The target is small ribosomal subunit protein bS20 from Bacillus subtilis.

Target sequence: PNIKSAIKRTKTNNERRVHNATIKSAMRTAIKQVEASVANNEADKAKTALTEAAKRIDKAVKTGLVHKNTAARYKSRLAKKVNGLSA

Starting antibody Fv, numbered sequentially along each chain: VH: EVQLVQSGAEVKKPGESLKISCKGSGYTFIDDGIGWVRQMPGKGLEWMGMIYPLDSDTRYSPSFQGQVTISADKSITTAYLQWSSLKASDTAMYYCARKNDSVNYYGFDPWGQGTLVTVSS VL: DIVMTQTPLSSPVTLGQPASISCRSSQSLLDSQGYTYLSWLQQRPGQPPRLLIYKVSNRFSGVPDRFSGSGAGTDFTLKISRVEAEDVGVYYCMQTTEDPPTFGGGTKVEIK

Predicted structure:
């Protein structure tokens, strides 16, 4: 290995750390948007937000940032809140 | 560094209420759960329950359901354990611990320093 | 609930000699994805528990290599190759594979 290899490995590790932080941040934001839409009684917005939250949660599971049991808990809780706005 | 700092020791009488705290720092508080563990004098560790601050989902061990209230205030990154009416049998050390929800770990670290609660007449 | 049984209850050890602590679970701790969430905690006198070993055999940061974990399924072992004075305390196994998390009863390690 030479200096180019060491530099490349350092950049890749930093890029992974930033990428993972972005994935977690997007998940947090998506969950908060479901919560806000439910609090404001905005059923259509809540349903759209729920779909986006499920997508972000699934990505966090795929990358190992969130255990599948934690993901299932969030999805179930959010779906219940959205469904409670009225069918 | 990740830290959990608990409120100080309490000396109480039976029937009094109590709320003890666990303040998290050094991490994104709402990303992980906070669990509460009881250790009675000379005894082992017992899981009481936990809260997930992001959505306020709270889970209790069947042994502690209805006996305590677990809550959190996200704005000050603090979790709470609360009794409405203490009993002498509540005398114990109480620990909080962060639940890391990643696949690689999925366990409790770090632990708070503990809060000693003494309930005697 | 998964019952965790530790033996021995007390392990008096001559300084510099090995110690071995056993933990048995009432059901397998291997999850459907192949992970086994068995941890070992150390509680020194007057201190909170601290993480020592996670996922059966991984030493947590700052834990000396004289500590090692092993096992699978329902049977797990913590070994201290050469006990030092600072190793005195109570050791707990803990599982987080299934809710609720459960603890072994603890093993007191002391110098005789």
């Amino acid at each position: 290995p030479n200096i180019k290899s060491a530099i490349k490995r350092t950049k890749t590790n930093n890029e992974r750390r930033v990428h993972n932080a972005t994935i977690k941040s997007a998940m947090r934001t998506a969950i908060k948007q479901v919560e806000a839409s439910v609090a404001n009684n905005e059923a259509d917005k809540a349903k759209t937000a729920l779909t986006e939250a499920a997508k972000r949660i699934d990505k966090a599971v795929k990358t190992g940032l969130v255990h599948k049991n934690t993901a299932a808990r969030y999805k179930s809780r959010l779906a219940k809140k959205v469904n409670g706005l009225s069918a | 560094e990740v830290q959990l700092v608990q409120s100080g020791a309490e000396v109480k009488k039976p029937g009094e209420s109590l709320k003890i705290s666990c303040k998290g720092s050094g991490y994104t508080f709402i990303d992980d759960g906070i669990g509460w563990v009881r250790q009675m004098p000379g005894k082992g560790l017992e899981w009481m329950g936990m809260i997930y601050p992001l959505d306020s989902d709270t889970r209790y061990s069947p042994s502690f359901q209805g006996q305590v209230t677990i809550s959190a205030d996200k704005s000050i990154t603090t979790a709470y354990l609360q009794w409405s009416s203490l009993k002498a049998s509540d005398t114990a050390m109480y620990y909080c611990a962060r639940k890391n929800d990643s696949v690689n770990y999925y366990g409790f670290d770090p632990w708070g320093q503990g809060t000693l609660v003494t309930v005697s007449s | 609930d998964i019952v965790m049984t530790q033996t021995p209850l007390s392990s008096p050890v001559t300084l510099g000699q090995p110690a071995s602590i056993s933990c048995r679970s009432s059901q397998s701790l291997l999850d459907s994805q192949g992970y086994t969430y068995l941890s070992w905690l150390q509680q020194r006198p007057g201190q909170p528990p601290r993480l020592l070993i996670y996922k059966v055999s991984n030493r947590f940061s700052g834990v000396p290599d004289r500590f090692s974990g092993s096992g699978a399924g329902t049977d797990f072992t913590l070994k201290i190759s050469r006990v030092e004075a600072e190793d005195v305390g109570v050791y707990y196994c803990m599982q987080t594979t299934e809710d609720p998390p459960t603890f072994g009863g603890g093993t007191k390690v002391e110098i005789k």

All structures and outcomes described here are computed predictions, and none has been checked by experiment.

## Variant 1: heavy D31E

According to the prediction, the heavy D31E variant binds worse than the starting design, which remains the running best. In CDR-H1, heavy D31 lies against target K24 and R28 and forms salt bridges with both. Glutamate keeps the charge but adds a methylene, and the variant cannot be placed reliably on the target. This suggests that the acid's reach matters here.

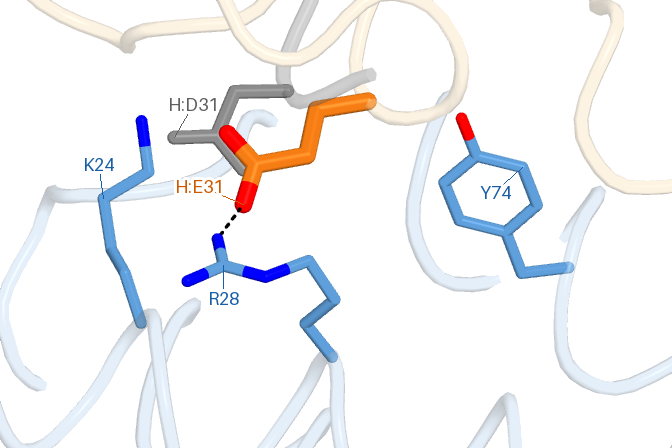
Heavy D31E beside target K24, R28 and Y74, with the old side chain in gray, the new one in orange and target residues in blue. Here and below, any dashes link polar atoms that lie close in one sampled model; a bond that most other predictions lack is treated as absent in the text.

## Variant 2: heavy Y52E, L54F and R59Q

If heavy Y52E, L54F and R59Q are tested together, they should come out far behind the running best. In CDR-H2, heavy Y52 and R59 rest against target R73, while heavy L54 meets target I31, K32 and Y74. Adding an acid and removing a positive charge near an arginine looks attractive, yet no dependable binding arrangement emerges. Lost aromatic packing or crowding by phenylalanine could be responsible, but the effects cannot be separated.

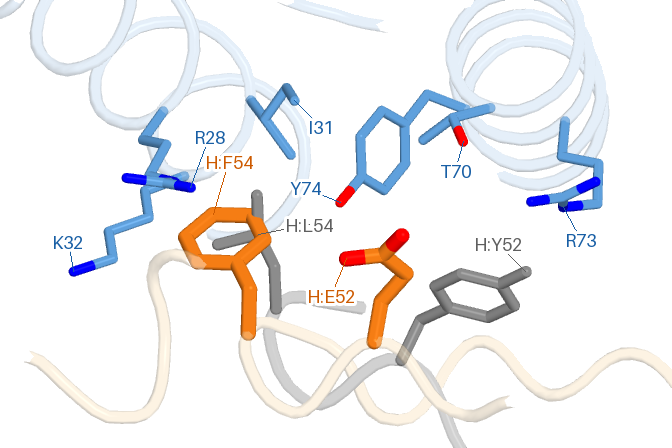
Heavy L54F and Y52E with target R28, I31, K32, T70, R73 and Y74.

## Variant 3: heavy Y52F and D55F, light Q33G

When heavy Y52F, heavy D55F and light Q33G are modeled, the complex is essentially unaffected, and the changes are not kept. Heavy F52 still meets target R73, while light G33 nearly loses touch with target K68. Heavy position 55 gives up salt bridges to target R73 and R77, and its new ring lies against target Y74, R77, L78 and K81. The added packing may offset the lost charge pairing.

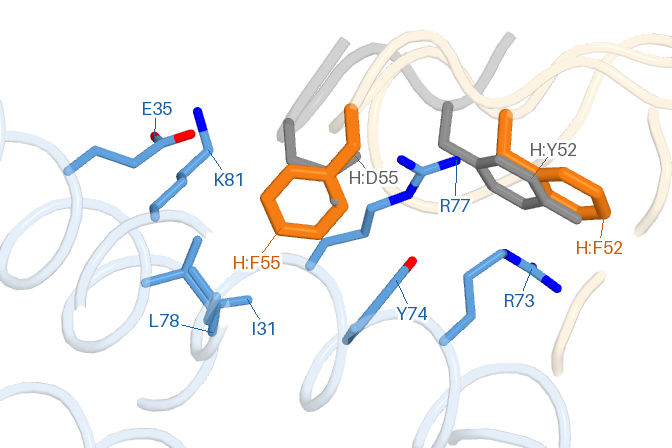
Heavy D55F and Y52F with target residues including R73, Y74, R77, L78 and K81.

## Variant 4: heavy S102M

With heavy S102M, the modeled complex seems about as tightly bound as the running best, so serine stays. This CDR-H3 residue only grazes the target loop at G64, L65 and V66, and methionine likewise just brushes target G64 and L65. Some contacts rearrange elsewhere, but the longer hydrophobic side chain apparently finds no pocket to fill.

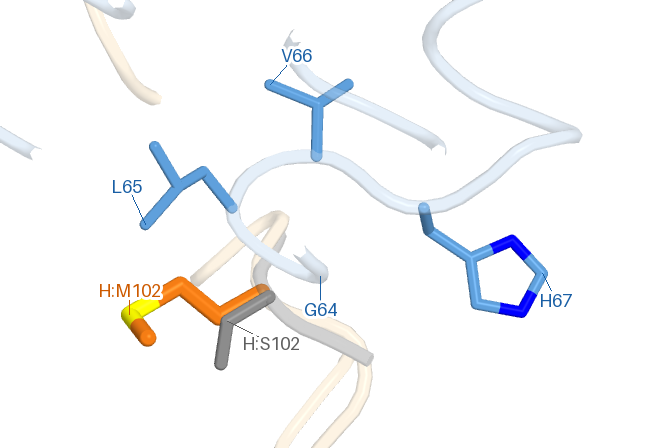
Heavy S102M beside target G64, L65, V66 and H67.

## Variant 5: heavy T28I

The heavy T28I variant is predicted to bind better than the running best, and it is carried forward. Both threonine and isoleucine at this CDR-H1 position lean on target R28, so the contacts alone do not explain the gain. One possibility is that isoleucine, still branched but lacking a hydroxyl, better suits the hydrocarbon stretch of the arginine side chain.

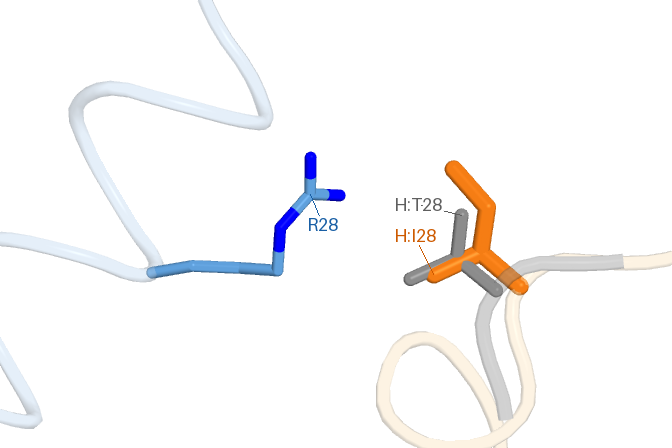
Heavy T28I next to target R28.

## Variant 6: light Q33D

If light Q33D is tested, it should come out level with the running best, which stays as it is. In CDR-L1, glutamine rests against target K68, whereas the shorter aspartate only skims target H67. Light D31 gains a salt bridge to target K68 and heavy S102 meets target L65, but heavy D31 loses its bridge to target K24. These shifts may roughly cancel.

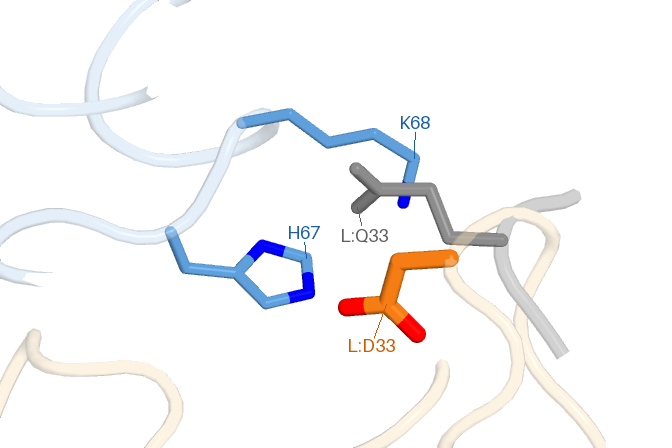
Light Q33D with target H67 and K68.

## Variant 7: heavy V103N

When heavy V103N is modeled, the complex is strongly destabilized, and valine is retained. In CDR-H3, heavy V103 sits against target G64 and H67, with a main-chain hydrogen bond to that glycine. The asparagine variant has no trustworthy placement. A polar amide is costly to take out of water unless it finds partners, so this spot probably prefers a nonpolar side chain.

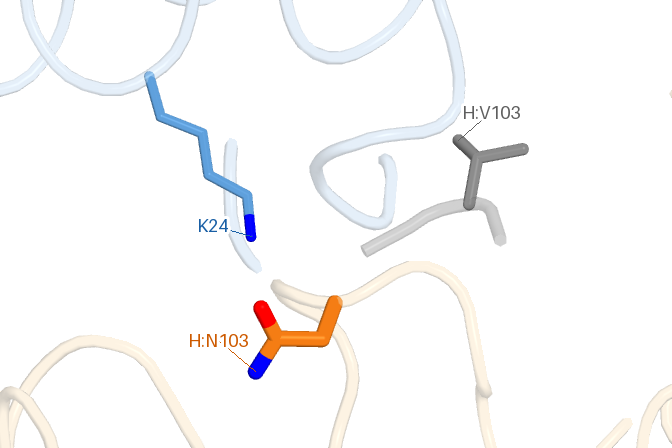
Heavy V103N with target K24, the old binder overlaid on the new pose.

## Variant 8: heavy Y106R

With heavy Y106R, the modeled complex seems more loosely bound than the running best. Arginine still touches target H67 from CDR-H3, but hydrogen bonds from heavy D101 to target T70 and from heavy V103 to target G64 disappear, as does the salt bridge from heavy D31 to target K24. The tyrosine, which stays, may seat the loop in a way that a flexible, charged side chain cannot.

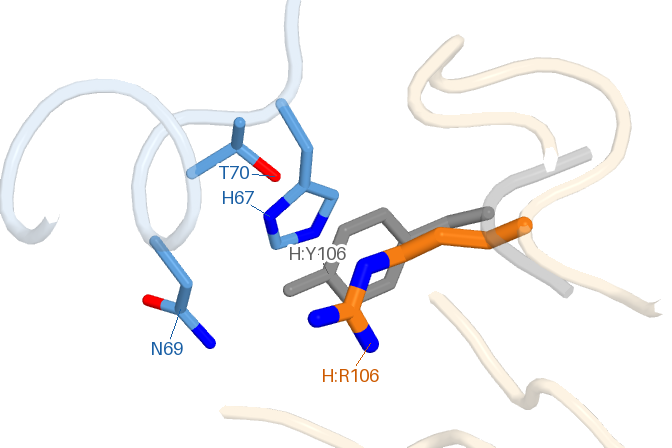
Heavy Y106R beside target H67, N69 and T70.

## Variant 9: light D31N

According to the prediction, the light D31N variant binds worse than the running best and is set aside. In CDR-L1, light D31 forms a hydrogen bond with target H67. Asparagine is nearly the same size but neutral, and it replaces an accepting oxygen with a donor group. That might disturb the bond, though the variant's placement is too uncertain to show it.

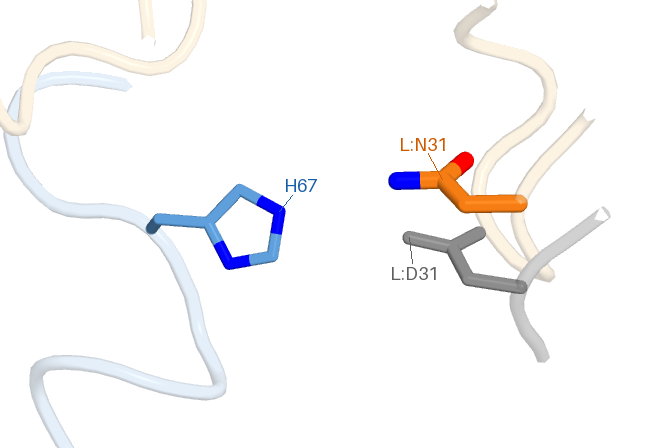
Light D31N next to target H67.

## Variant 10: heavy D31E and D55G, light Y37N

Tested together, heavy D31E, heavy D55G and light Y37N would be expected to fall far behind the running best. No reliable complex emerges. The changes lengthen the acid paired with target K24 and R28, delete an acid paired with target R73 and R77, and remove a ring from beside target H67. Heavy D31E is unfavorable alone, but the share of each change here is unknown.

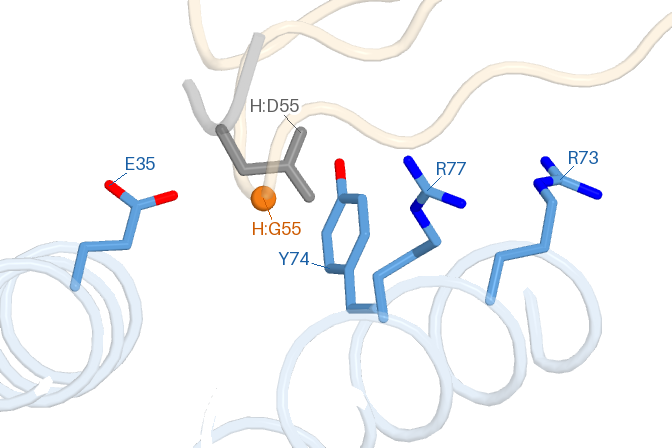
Heavy D55G with target E35, R73, Y74 and R77.

## Variant 11: heavy D57Y

When heavy D57Y is modeled, the complex is destabilized, so aspartate stays. Heavy D57, in CDR-H2, forms salt bridges with target R73 and R77. Tyrosine touches both arginines but cannot balance their charge. Heavy D55 also loses its bridge to target R73, which instead engages heavy Y52 and D101. Those new partners apparently do not make up for the missing acid.

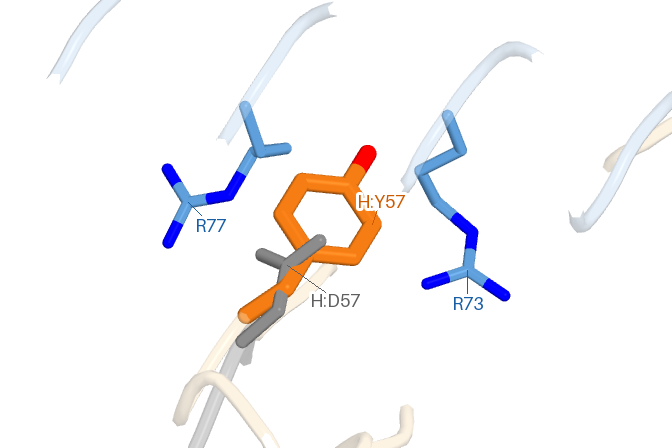
Heavy D57Y beside target R73 and R77.

## Variant 12: heavy Y106L

With heavy Y106L, the predicted complex seems more loosely bound than the running best. Leucine maintains contact with target H67, but target R73 loses its salt bridges to heavy D55 and D57, pairing with light D99 and approaching the positive heavy K99. Since both arginine and leucine fall short, the tyrosine probably offers something beyond simple contact, perhaps its flat ring.

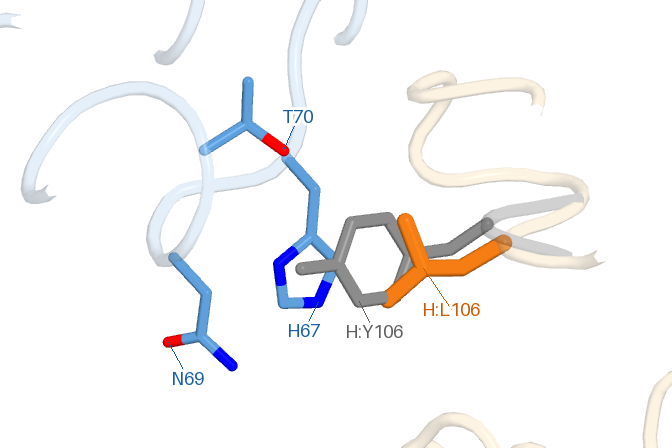
Heavy Y106L with target H67, N69 and T70.

## Variant 13: heavy D101L

The heavy D101L variant is predicted to bind much like the running best and is not adopted. Leucine loses the aspartate's hydrogen bond to target T70 but still lies against it, and the main-chain bond to target H67 survives. Light S32 and Q33 also let go of target K68. This CDR-H3 position may therefore depend more on backbone and packing than on charge.

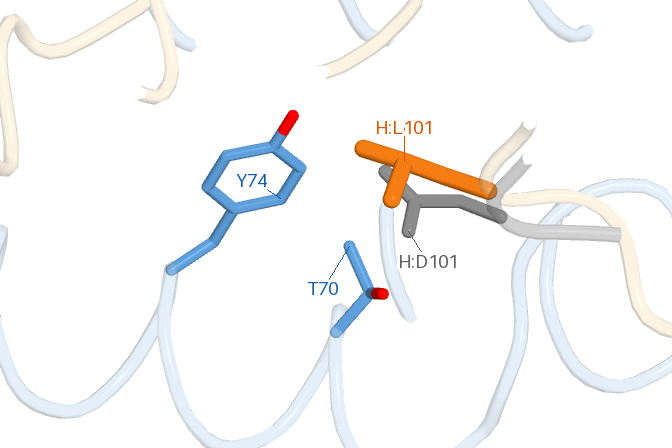
Heavy D101L beside target T70 and Y74.

## Variant 14: heavy I30L and V103P, light Q33D

If heavy I30L, heavy V103P and light Q33D are tested together, they should come out ahead of the running best, and all three are carried forward. Proline has no backbone NH, and the hydrogen bond to target G64 is lost, but its ring meets target V66 as well as G64 and H67. Heavy L30 only grazes target R28, where isoleucine sat closer.

Light D33 exchanges packing against target K68 for a hydrogen bond to target H67, while light D31 gains a salt bridge to that lysine. Light Q33D is neutral alone, which suggests that the gain involves a heavy-chain change or the combination. Proline may help by stiffening CDR-H3, but no variant isolates it.

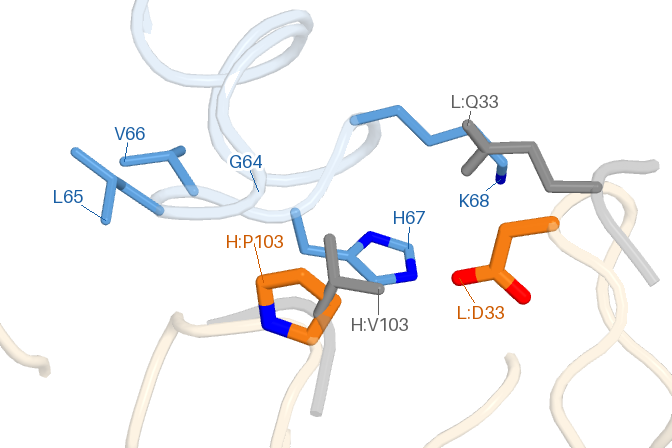
Heavy V103P and light Q33D with target G64, L65, V66, H67 and K68.

## Variant 15: heavy N100D

When heavy N100D is modeled, the complex is stabilized, and this variant becomes the running best. Neither residue at this CDR-H3 position makes lasting contact with the target, although nearby heavy S102 now settles against target L65. Direct contacts offer no explanation. The aspartate might adjust the loop's shape or add long-range attraction to this positively charged target.

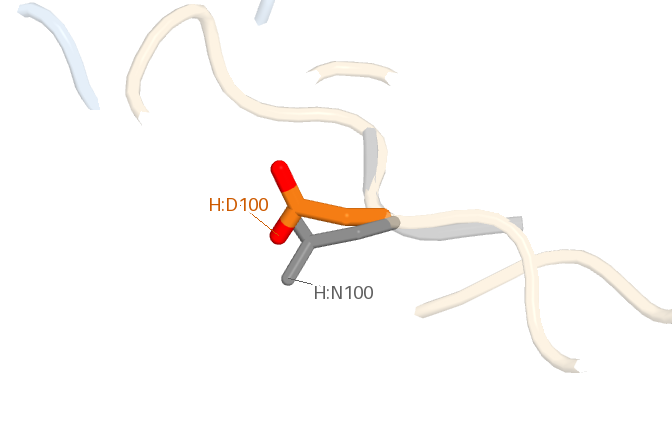
Heavy N100D, with no target residue near enough to be drawn.

## Variant 16: heavy D55F, P103F and Y106N

With heavy D55F, P103F and Y106N, the modeled complex seems far more loosely bound than the running best, and its geometry is uncertain. The variant removes an acid from target R73 and R77 and replaces both the proline and the tyrosine that meet target H67. Because heavy D55F is tolerated in variant 3, the CDR-H3 changes are the likelier cause, though this remains an inference.

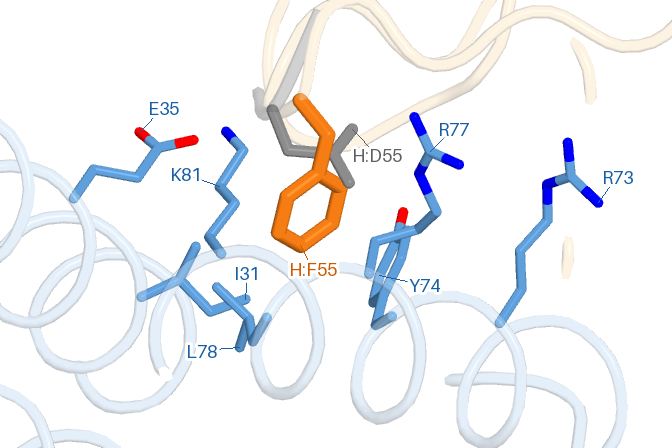
Heavy D55F with target residues including R73, Y74, R77, L78 and K81.

## Variant 17: light D31Q

According to the prediction, the light D31Q variant binds about as well as the running best, so aspartate stays. Glutamine gives up the hydrogen bond to target H67 and the salt bridge to target K68. It instead rests against the histidine, which gains a hydrogen bond from light Y37. Charge thus seems dispensable here. Glutamine's extra reach may allow compensation that asparagine cannot manage, although variant 9 starts from a different design.

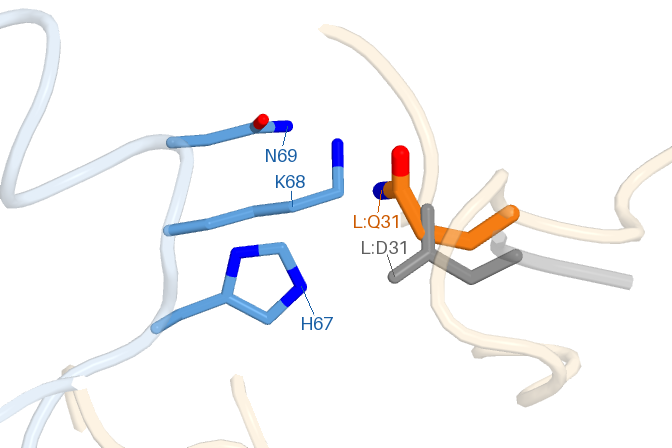
Light D31Q beside target H67, K68 and N69.

## Variant 18: heavy D55L, light D31Y and S32W

In a test, heavy D55L with light D31Y and S32W should finish far behind the running best. Heavy L55 meets target I31, Y74 and L78, light Y31 hydrogen-bonds to target H67 and the K68 backbone, and light W32 lies against target V61 and K68. However, the binder shifts, and the replaced acids' salt bridges to target K68, R73 and R77 are gone. The larger side chains may gain local contacts at the expense of overall fit.

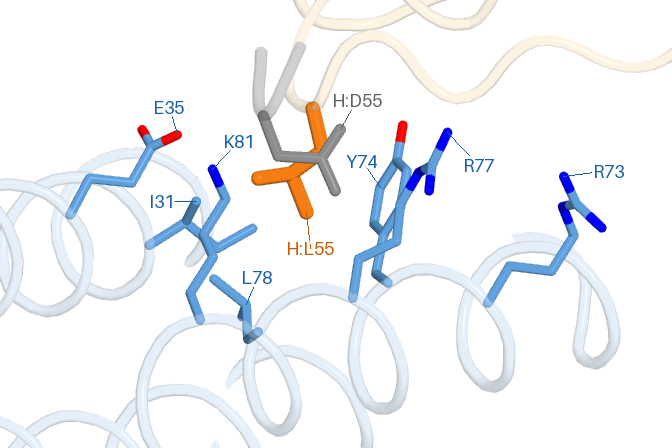
Heavy D55L with target residues including I31, R73, Y74, R77 and L78.

## Variant 19: light D33R

When light D33R is modeled, the complex is destabilized, and the change is dropped. In the running best, light D33 now only brushes target H67 and K68. Arginine reaches that lysine, bringing positive side chains together, and light D31 loses its hydrogen bond to target H67. Heavy D31 also loses its salt bridge to target K24. Since glutamine, aspartate and, in combination, glycine are tolerated here, repulsion is a plausible cause.

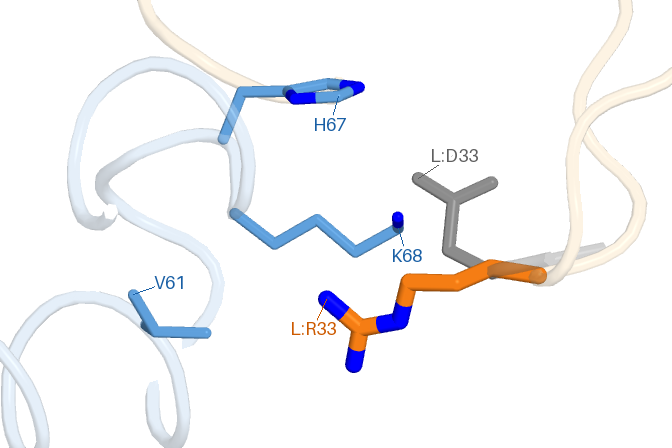
Light D33R with target V61, H67 and K68.

## The resulting design

The best design overall is variant 15, which carries heavy T28I, I30L, N100D and V103P together with light Q33D. It is predicted to bind far better than the starting design, with a confidently modeled interface.

Final sequence: VH: EVQLVQSGAEVKKPGESLKISCKGSGYIFLDDGIGWVRQMPGKGLEWMGMIYPLDSDTRYSPSFQGQVTISADKSITTAYLQWSSLKASDTAMYYCARKDDSPNYYGFDPWGQGTLVTVSS VL: DIVMTQTPLSSPVTLGQPASISCRSSQSLLDSDGYTYLSWLQQRPGQPPRLLIYKVSNRFSGVPDRFSGSGAGTDFTLKISRVEAEDVGVYYCMQTTEDPPTFGGGTKVEIK

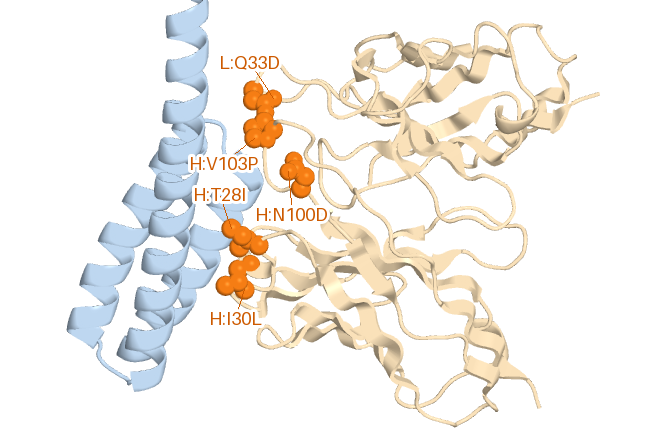
The whole final complex, with the target in pale blue, the binder in pale orange and side chains that differ from the start as orange spheres.

## What this target wants from a binder

Along the target's helices, the predictions favor short acids supported by nonpolar packing. Heavy D31 pairs with target K24 and R28, with heavy I28 against the arginine. Heavy D55 and D57 pair with target R73 and R77, flanked by the ring of heavy Y52 and by heavy L54, which covers target I31, K32 and Y74. The case for aspartate is clearest at heavy 31 and 57, whereas heavy 55 accepts phenylalanine in one combination.

At the target loop from G64 to H67, the predictions favor a compact nonpolar residue at heavy 103 and tyrosine at heavy 106, alongside the backbone hydrogen bond from heavy 101. Light D31, S32 and Y37 complete the surface around target H67 and K68, with glutamine an alternative at light 31. Aspartate is also favored at heavy 100, despite making no steady contact.

The predictions argue against lengthening heavy D31, replacing heavy Y106, placing asparagine at heavy 103 or light 31, and bringing arginine up to target K68. They also discourage trading several polar contacts for bulky side chains at once, even when each new residue finds something to touch.